Designing a minibinder against a PA2169 family protein

The target is a PA2169 family four-helix-bundle protein from Solimonas.

Target sequence: MNRNRQLVRHLIEVAKDGARFYDDALRHVDDPNLRATFEEMAVAKRELITGLSARLRSDGVAPPMHGTVTGAVHKVCTDVAARLSPHREAQIYVAQLERVEQRLVDEVRGAITDTDDPMVRHTLEAYWPRVAQSRTCMRELKHSMMALAA

Starting binder sequence: SKIDELNKIKKKFEKQYKKFKKKGKLKKDFSYIDKKLKKFDKIYKKAKKSGSASSYFDELEAILEQILEFMAENFKGGDPDEIFDFLDALLS

This is the structural model for those sequences.
């Protein structure tokens, strides 16, 4: 499998980490405004997964079945931390979801820089505004929640 | 492979776990964690021989989850920021 296809496969894995993490947070967080944000972000991650997966399939390459190992462990650790601190549960999920968004932003930005395939670059650049906005949204939400807790 | 990545995280866990044992952060049930770590190693070796990483990944991940849950439930001192510091060390 060529380097550009491996790059796209990895981005799908990181996006799957995000989608699964938001789905997990929705099972725990009850605040309706937070839930609406998490649902919107999960949809955005699934749209990215779908678009990148379609590109791999058009090349005869199966998309990955799982997210990354780091993402899977991160999610478990977050669930444990939230259970230990139920009064901070929403803050914990928002803070960790912002970290997930930052990772995706960094990986997409790196992929745009690293790829030598113009079609891959064009596809990633088309998604970039949505990926960047999702991270900015979660960063602002995190900072807003930290300010209220102080 | 993905199970190899998970095994690397498990080894980072073992390093941090030894520090917690020395500081008395987990007094009671080291045998539970020790048994789970041995089970992880057994399943990891089996997965390496089989070549079928995806069918063993979920089982290995579940073992680490059980260990982390047990540590959290039995953590003395009760400061969740220590758990976040532990998690950061584990994932870095």
């Amino acid at each position: 499998m060529n380097r550009n296809r491996q790059l796209v496969r990895h981005l799908i894995e990181v996006a799957k980490d995000g989608a699964r993490f938001y789905d997990d947070a929705l099972r725990h967080v009850d605040d309706p405004n937070l839930r609406a944000t998490f649902e919107e972000m999960a949809v955005a991650k699934r749209e990215l997964i779908t678009g990148l997966s379609a590109r791999l399939r058009s090349d005869g390459v199966a998309p990955p079945m799982h997210g990354t190992v780091t993402g899977a462990v991160h999610k478990v650790c977050t669930d444990v931390a939230a259970r230990l601190s139920p009064h901070r549960e929403a803050q914990i999920y928002v803070a960790q979801l912002e970290r997930v968004e930052q990772r995706l932003v960094d990986e997409v930005r790196g992929a745009i820089t690293d790829t030598d395939d113009p079609m891959v670059r064009h596809t990633l650049e088309a998604y970039w505004p949505r990926v960047a906005q999702s991270r900015t949204c979660m960063r602002e939400l995190k900072h807003s929640m930290m300010a209220l807790a102080a | 492979s993905k199970i190899d990545e998970l095994n690397k995280i498990k080894k980072k866990f073992e390093k941090q776990y030894k520090k917690f044992k020395k500081k008395g952060k987990l007094k009671k049930d080291f045998s539970y964690i020790d048994k789970k770590l041995k089970k992880f190693d057994k399943i990891y070796k089996k997965a390496k021989k089989s070549g079928s990483a995806s069918s063993y990944f979920d089982e290995l991940e579940a073992i680490l989850e059980q260990i982390l849950e047990f540590m959290a439930e039995n953590f003395k001192g009760g400061d969740p920021d220590e758990i976040f510091d532990f998690l950061d060390a584990l994932l870095s």

All structures and binding outcomes here are computed predictions, and none comes from an experiment.

Binder P80 sits in a loop, resting against target S85. What does P80->K do?

Prediction: The substitution is expected to hurt. The model cannot place this mutant with confidence, so no new contacts can be described. Proline restricts the backbone, and a flexible lysine may loosen the loop. The starting sequence remains the working design.

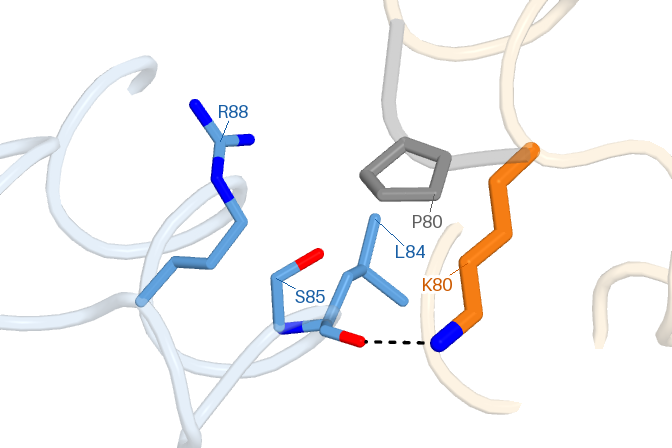
P80->K near target L84, S85 and R88, with the old side chain gray, the new one orange and target residues blue. Only one of the repeated predictions is pictured each time, with dashes for its possible hydrogen bonds; the description keeps to bonds found in a majority of the models.

In binder helix 4, I83 lies against target L84, and D88 forms a salt bridge with target R99. How does a mutant with I83->Y and D88->N fare?

Prediction: It is a far poorer predicted binder, with no reliable pose. Tyrosine may be too bulky beside L84, and asparagine lacks the charge to pair with R99, but their effects cannot be separated. Neither is kept.

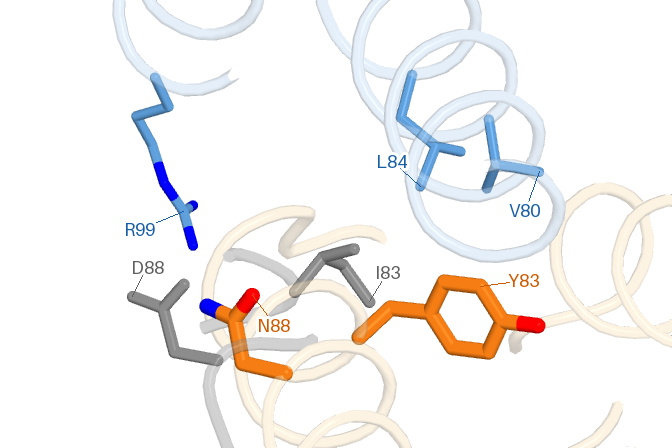
I83->Y and D88->N with target V80, L84 and R99.

Binder F57, in helix 3, packs against target V69, while L90, in helix 4, only grazes target V73 and C77. What follows from F57->Y with L90->E?

Prediction: Predicted binding is about the same. Y57 keeps V69 and adds target H66, and E90 brushes target T70. Elsewhere, binder P80 picks up target L84 as I83 loses it, and binder L91 leaves target V73. These gains and losses may cancel. The working design stays.

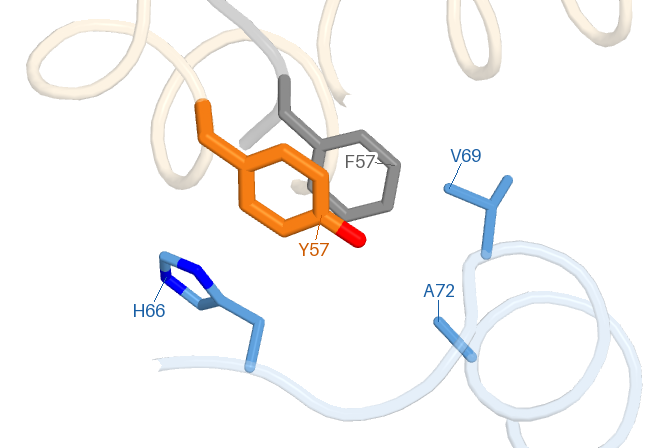
F57->Y with target H66, V69 and A72.

Suppose the only substitution is D88->L, at the binder aspartate that pairs with target R99. What then?

Prediction: The mutant is less likely to bind, by the model, and its placement is uncertain. Leucine offers the arginine neither a charge nor a hydrogen bond, so a polar side chain may suit this site better. D88 is retained.

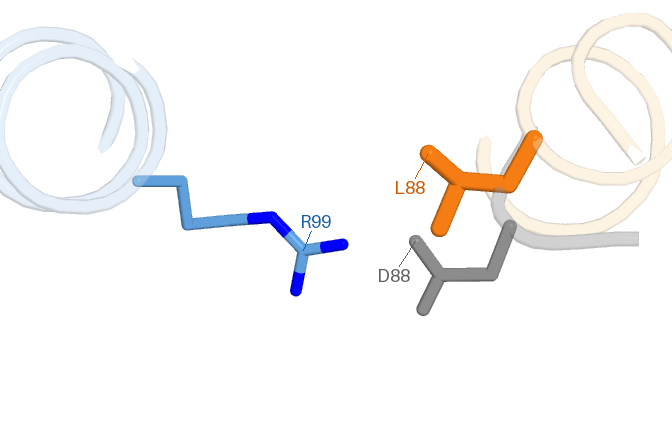
D88->L beside target R99.

Binder L6, in helix 1, touches target V69. What is the effect of L6->W?

Prediction: The predicted effect is large and positive. W6 reaches both V69 and A72 of the target. Binder F57 gains target T68 and A72, and binder E61 forms a salt bridge with target R20. The broad indole ring probably fills space over these small hydrophobic residues and helps seat helix 3. Binder F84 loses target I92, and D88 loses its bridge to target R99, so that bridge appears dispensable in this pose. The mutant becomes the working design.

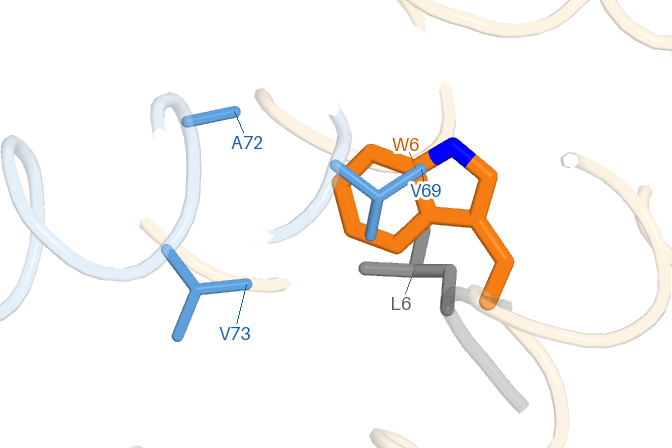
L6->W with target V69, A72 and V73.

Binder K2 forms a salt bridge with target E13, hydrogen-bonds to the backbone of G67 and touches V69. Binder F57 now covers target H66, T68, V69 and A72. What happens with K2->F and F57->M?

Prediction: Predicted binding is weaker. F2 lies against H66 and V69 but makes neither polar contact, and M57 no longer reaches A72. Binder D58 also loses a hydrogen bond to target H66. The missing charge, the missing ring at 57, or both could be responsible. The pair is dropped.

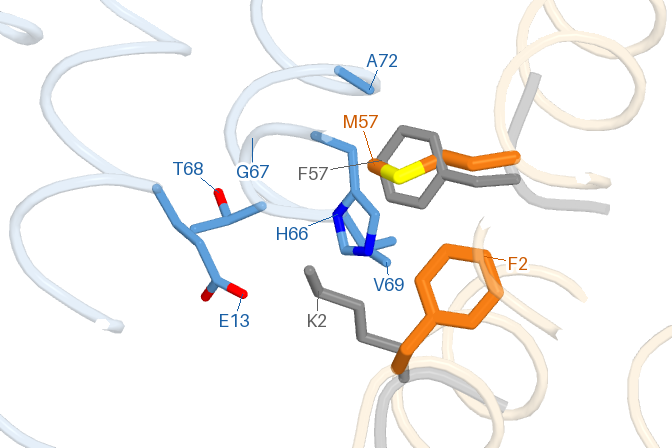
F57->M and K2->F with target E13, H66, G67, T68, V69 and A72.

Binder L87, in helix 4, nestles against target C77, V80 and A81. How about L87->D together with K2->Y, replacing the lysine that touches target E13, G67 and V69?

Prediction: Together they are expected to hurt. Y2 trades the polar contacts for packing on H66 and V69, while D87 retains only C77. Binder D58 and E61 lose their links to target H66 and R20. A carboxylate on a hydrophobic patch is a plausible cost, as is the lost lysine. Neither substitution goes forward.

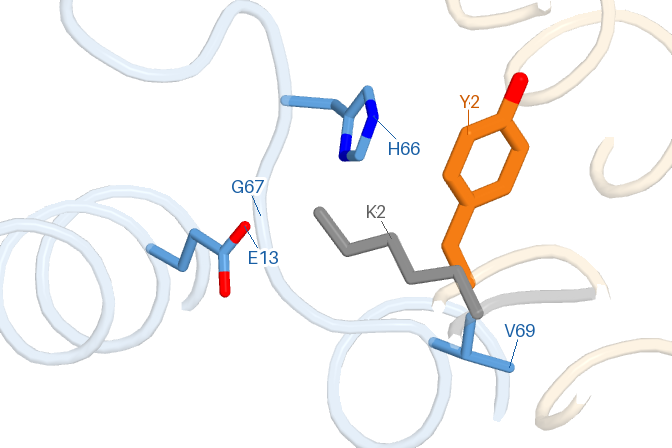
K2->Y with target E13, H66, G67 and V69.

Take binder K2 again, paired with target E13, and binder F57, spanning target H66, T68, V69 and A72. What do K2->E and F57->W bring?

Prediction: This mutant is a poorer predicted binder. E2 puts a negative charge near E13, probably turning attraction into repulsion. W57 adds target G67 but gives up A72, and the hydrogen bond from binder D58 to H66 disappears. Either substitution could contribute, and the working design is unchanged.

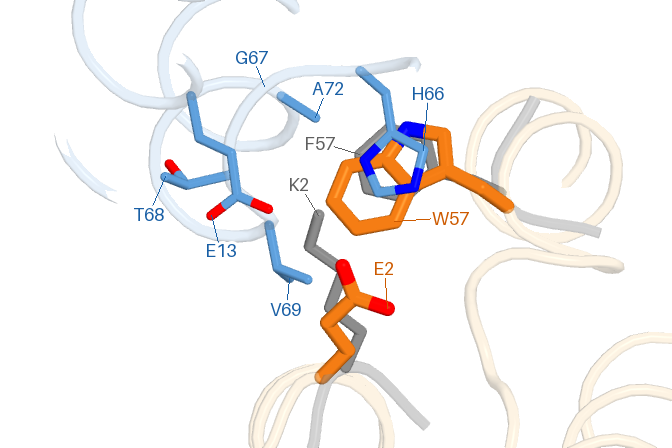
F57->W and K2->E with target E13, H66, G67, T68, V69 and A72.

What if F57->A alone trims the binder ring that covers target H66, T68, V69 and A72?

Prediction: The predicted effect is negative. A57 makes no lasting contact with the target, and binder D58 again loses H66. This single substitution suggests that the site needs a side chain large enough to reach the target's loop and the adjoining helix. F57 stays.

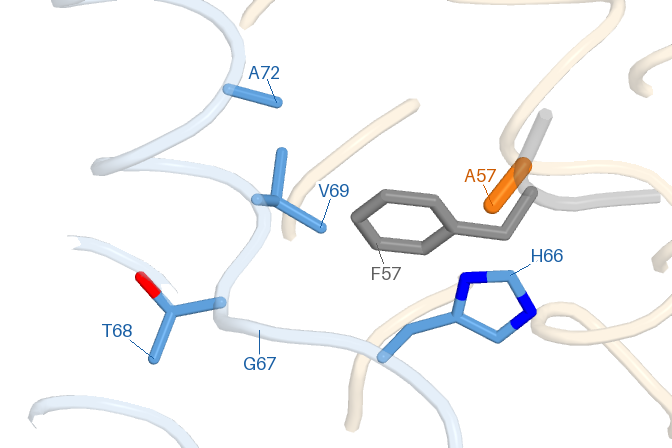
F57->A with target H66, G67, T68, V69 and A72.

Binder E61, in helix 3, forms salt bridges with target R20 and K75 and touches A72. Where does E61->F lead?

Prediction: Predicted binding weakens. F61 packs against target A72 and V76, but the bridges are gone. Binder K2 loses target V69 and D58 loses H66, while binder E5 hydrogen-bonds to the V69 backbone and comes close to the like-charged target E13. The rigid ring may not fit well enough to repay the lost bridges. It is set aside.

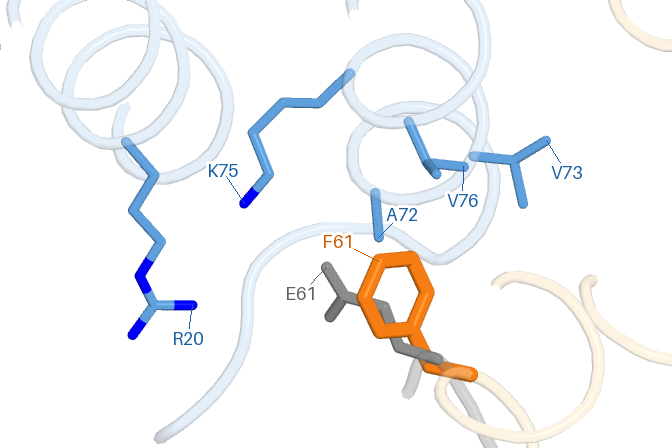
E61->F with target R20, A72, V73, K75 and V76.

Binder W6 lies over target V69 and A72, and binder I83 meets target L84. What comes of W6->M with I83->W?

Prediction: The mutant is much less likely to bind, by the model. W83 touches target V80 as well as L84, but M6 holds only V69. Binder F57 loses target T68 and A72, and binder L64 loses V73. Much of the packing that arrived with W6 is undone, which may explain the drop, although bulk at 83 could also matter. Both are discarded.

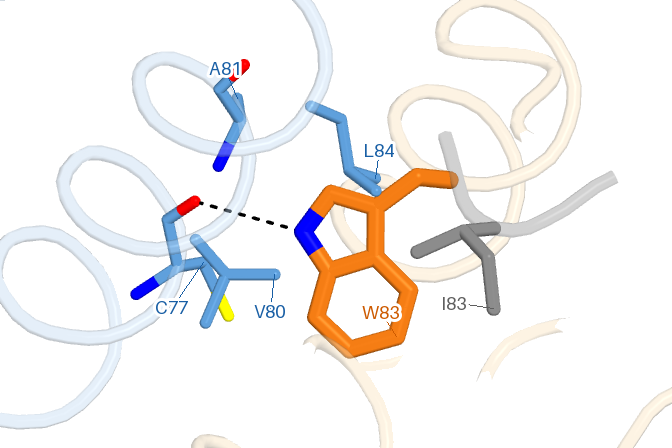
I83->W with target C77, V80, A81 and L84.

Binder S54 makes only glancing contact with target H66, whereas E61 engages target R20, K75 and A72. What should we expect from S54->N and E61->D?

Prediction: The pair is expected to hurt. N54 remains marginal, and D61 keeps R20 but loses K75 and A72. Aspartate has the same charge as glutamate on a shorter arm, so reach may be the problem, though a cost from N54 cannot be excluded. Neither is adopted.

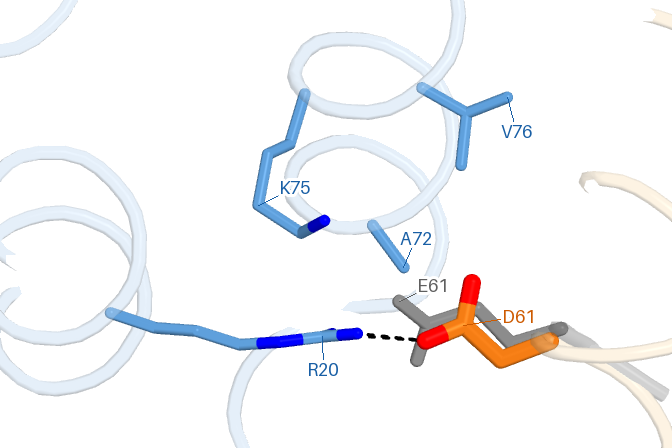
E61->D with target R20, A72, K75 and V76.

Binder D58 hydrogen-bonds to target H66. How does D58->H compare?

Prediction: It makes little difference to predicted binding. H58 preserves the hydrogen bond and also packs against H66, and the backbone of binder S54 gains a hydrogen bond to that histidine. Extra contact at this edge seems to be worth little. The working design keeps D58.

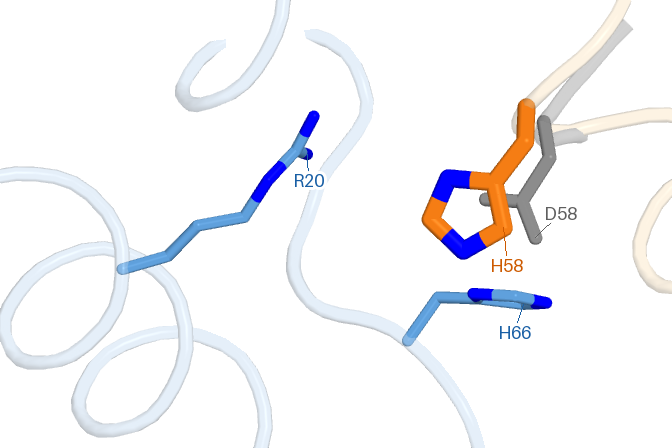
D58->H with target R20 and H66.

Binder K2 contacts target E13, G67 and V69, and binder E61 contacts target R20, K75 and A72. What is the result of K2->R with E61->N?

Prediction: The result is a poorer predicted binder. R2 retains the interactions with E13 and G67, but leaves V69 and approaches the positive target R9. N61 forms no salt bridge and merely skims target A72, V73 and V76. Binder E5 gains a hydrogen bond to the V69 backbone. Repulsion at 2 or sparse contact at 61 could account for the decline. Both are left behind.

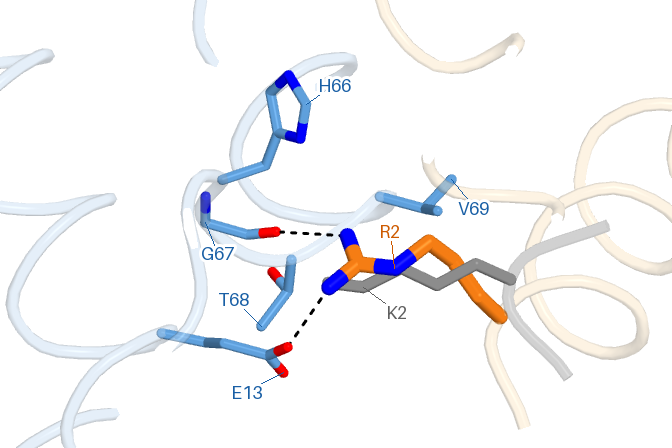
K2->R with target E13, H66, G67, T68 and V69.

Binder L91, in helix 4, rests on target V73, H74 and C77. What happens when L91->M accompanies E61->L, at the glutamate bridging to target R20 and K75?

Prediction: Predicted binding is stronger. L61 gives up the bridges and packs against target A72, V73 and V76, while M91 keeps H74 and C77. Binder E5 gains hydrogen bonds to the backbone of target V69 and T70, though it nears E13. Binder D58 loses its bond to H66, and L64 loses V73. Leucine may fit this hydrophobic patch better than phenylalanine, which did not pack on V73, but the credit cannot be divided between L61 and M91. Both join W6 in the working design.

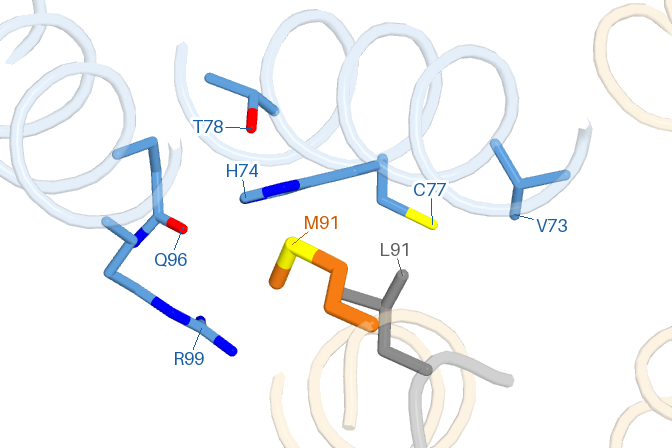
L91->M with target V73, H74, C77, T78, Q96 and R99.

Binder D58 now just brushes target H66. What does D58->N do here?

Prediction: The predicted effect is roughly neutral. N58 is equally peripheral, and the backbone of binder S54 gains a hydrogen bond to H66. As with histidine, the charge at 58 seems unimportant. The working design stands.

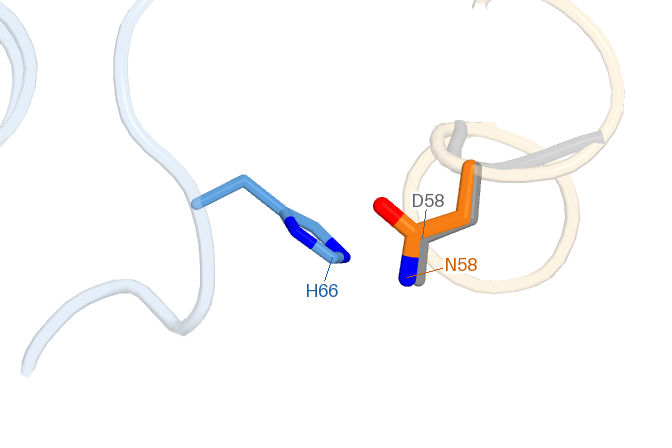
D58->N beside target H66.

Binder F57 still covers target H66, T68, V69 and A72, and binder L90 now packs against target C77. How do F57->Y and L90->H fare?

Prediction: Predicted binding is far weaker. Y57 retains only H66, and H90 has no stable contact. Binder E5 loses target T70, and new packing by binder F13, L68 and F84 on target V73, C77 and I92, respectively, suggests a shifted pose. Y57 was tolerated alongside E90 in the starting design, so the cost may come from H90 or from a closer fit around 57 that no longer accommodates a hydroxyl. The pair is not kept.

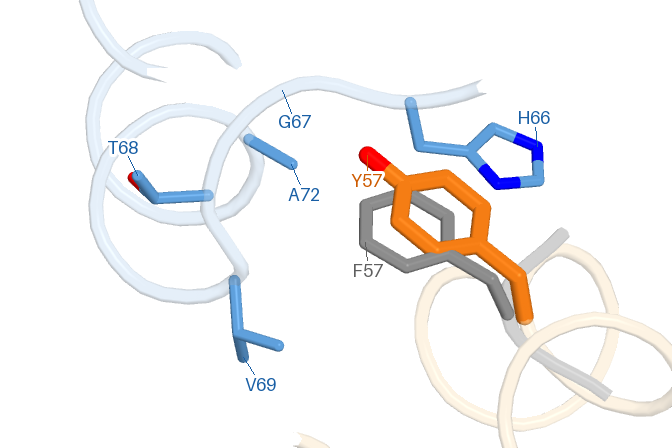
F57->Y with target H66, G67, T68, V69 and A72.

Binder F84, in helix 4, touches target A81 and L84. What about F84->W?

Prediction: The mutant is about as likely to bind, by the model. W84 keeps A81 and loses L84, so the larger ring appears to be tolerated without adding useful packing. F84 remains.

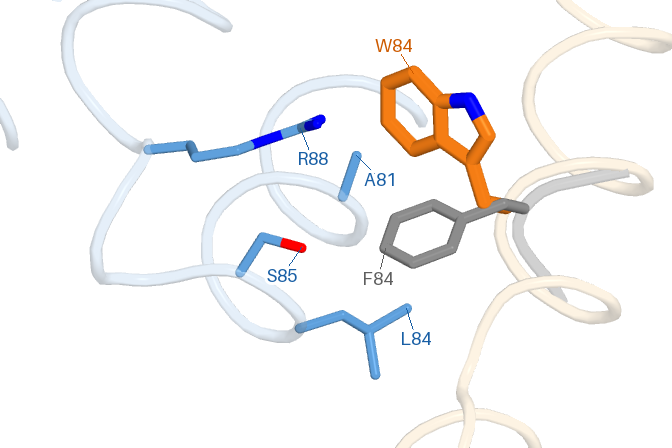
F84->W with target A81, L84, S85 and R88.

The best design overall carries L6->W, E61->L and L91->M. It is a far better predicted binder than the starting design, and its interface is modelled with confidence.

Final binder sequence: SKIDEWNKIKKKFEKQYKKFKKKGKLKKDFSYIDKKLKKFDKIYKKAKKSGSASSYFDELLAILEQILEFMAENFKGGDPDEIFDFLDALMS

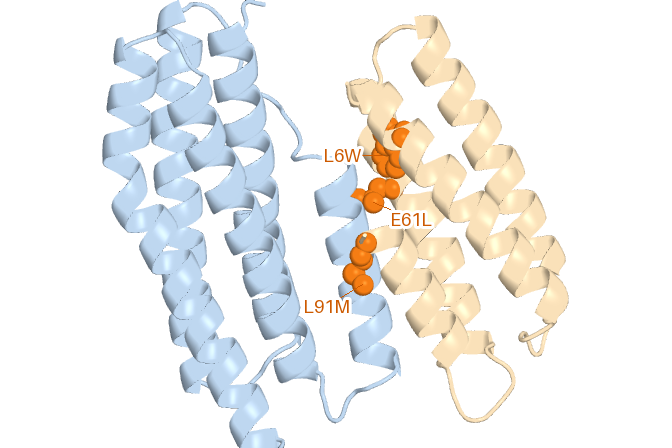
The whole final complex, with the target pale blue, the binder pale orange and the side chains that differ from the start shown as orange spheres.

What, then, does this target want? The predictions favor hydrophobic side chains along the target helix face from V69 to L84. The clearest preference is tryptophan at binder position 6, over target V69, with phenylalanine at 57 spanning target H66 to A72. They also favor leucine at 61, on target A72, V73 and V76, together with methionine at 91, on target H74 and C77. Binder I9 adds packing on target V73, and I83, F84, L87 and L90 cover the stretch from target C77 to L84.

Among polar contacts, the predictions favor lysine at binder position 2, facing target E13 and the G67 backbone, although it was only ever replaced alongside another residue. Binder 58 tolerates histidine or asparagine, and 84 tolerates tryptophan. Single substitutions argue against alanine at 57, phenylalanine at 61 and, in the starting design, lysine at 80 or leucine at 88. Paired substitutions warn less directly against acids at 2 or 87, large rings at 83, short polar side chains at 61, and tyrosine at 57 combined with histidine at 90.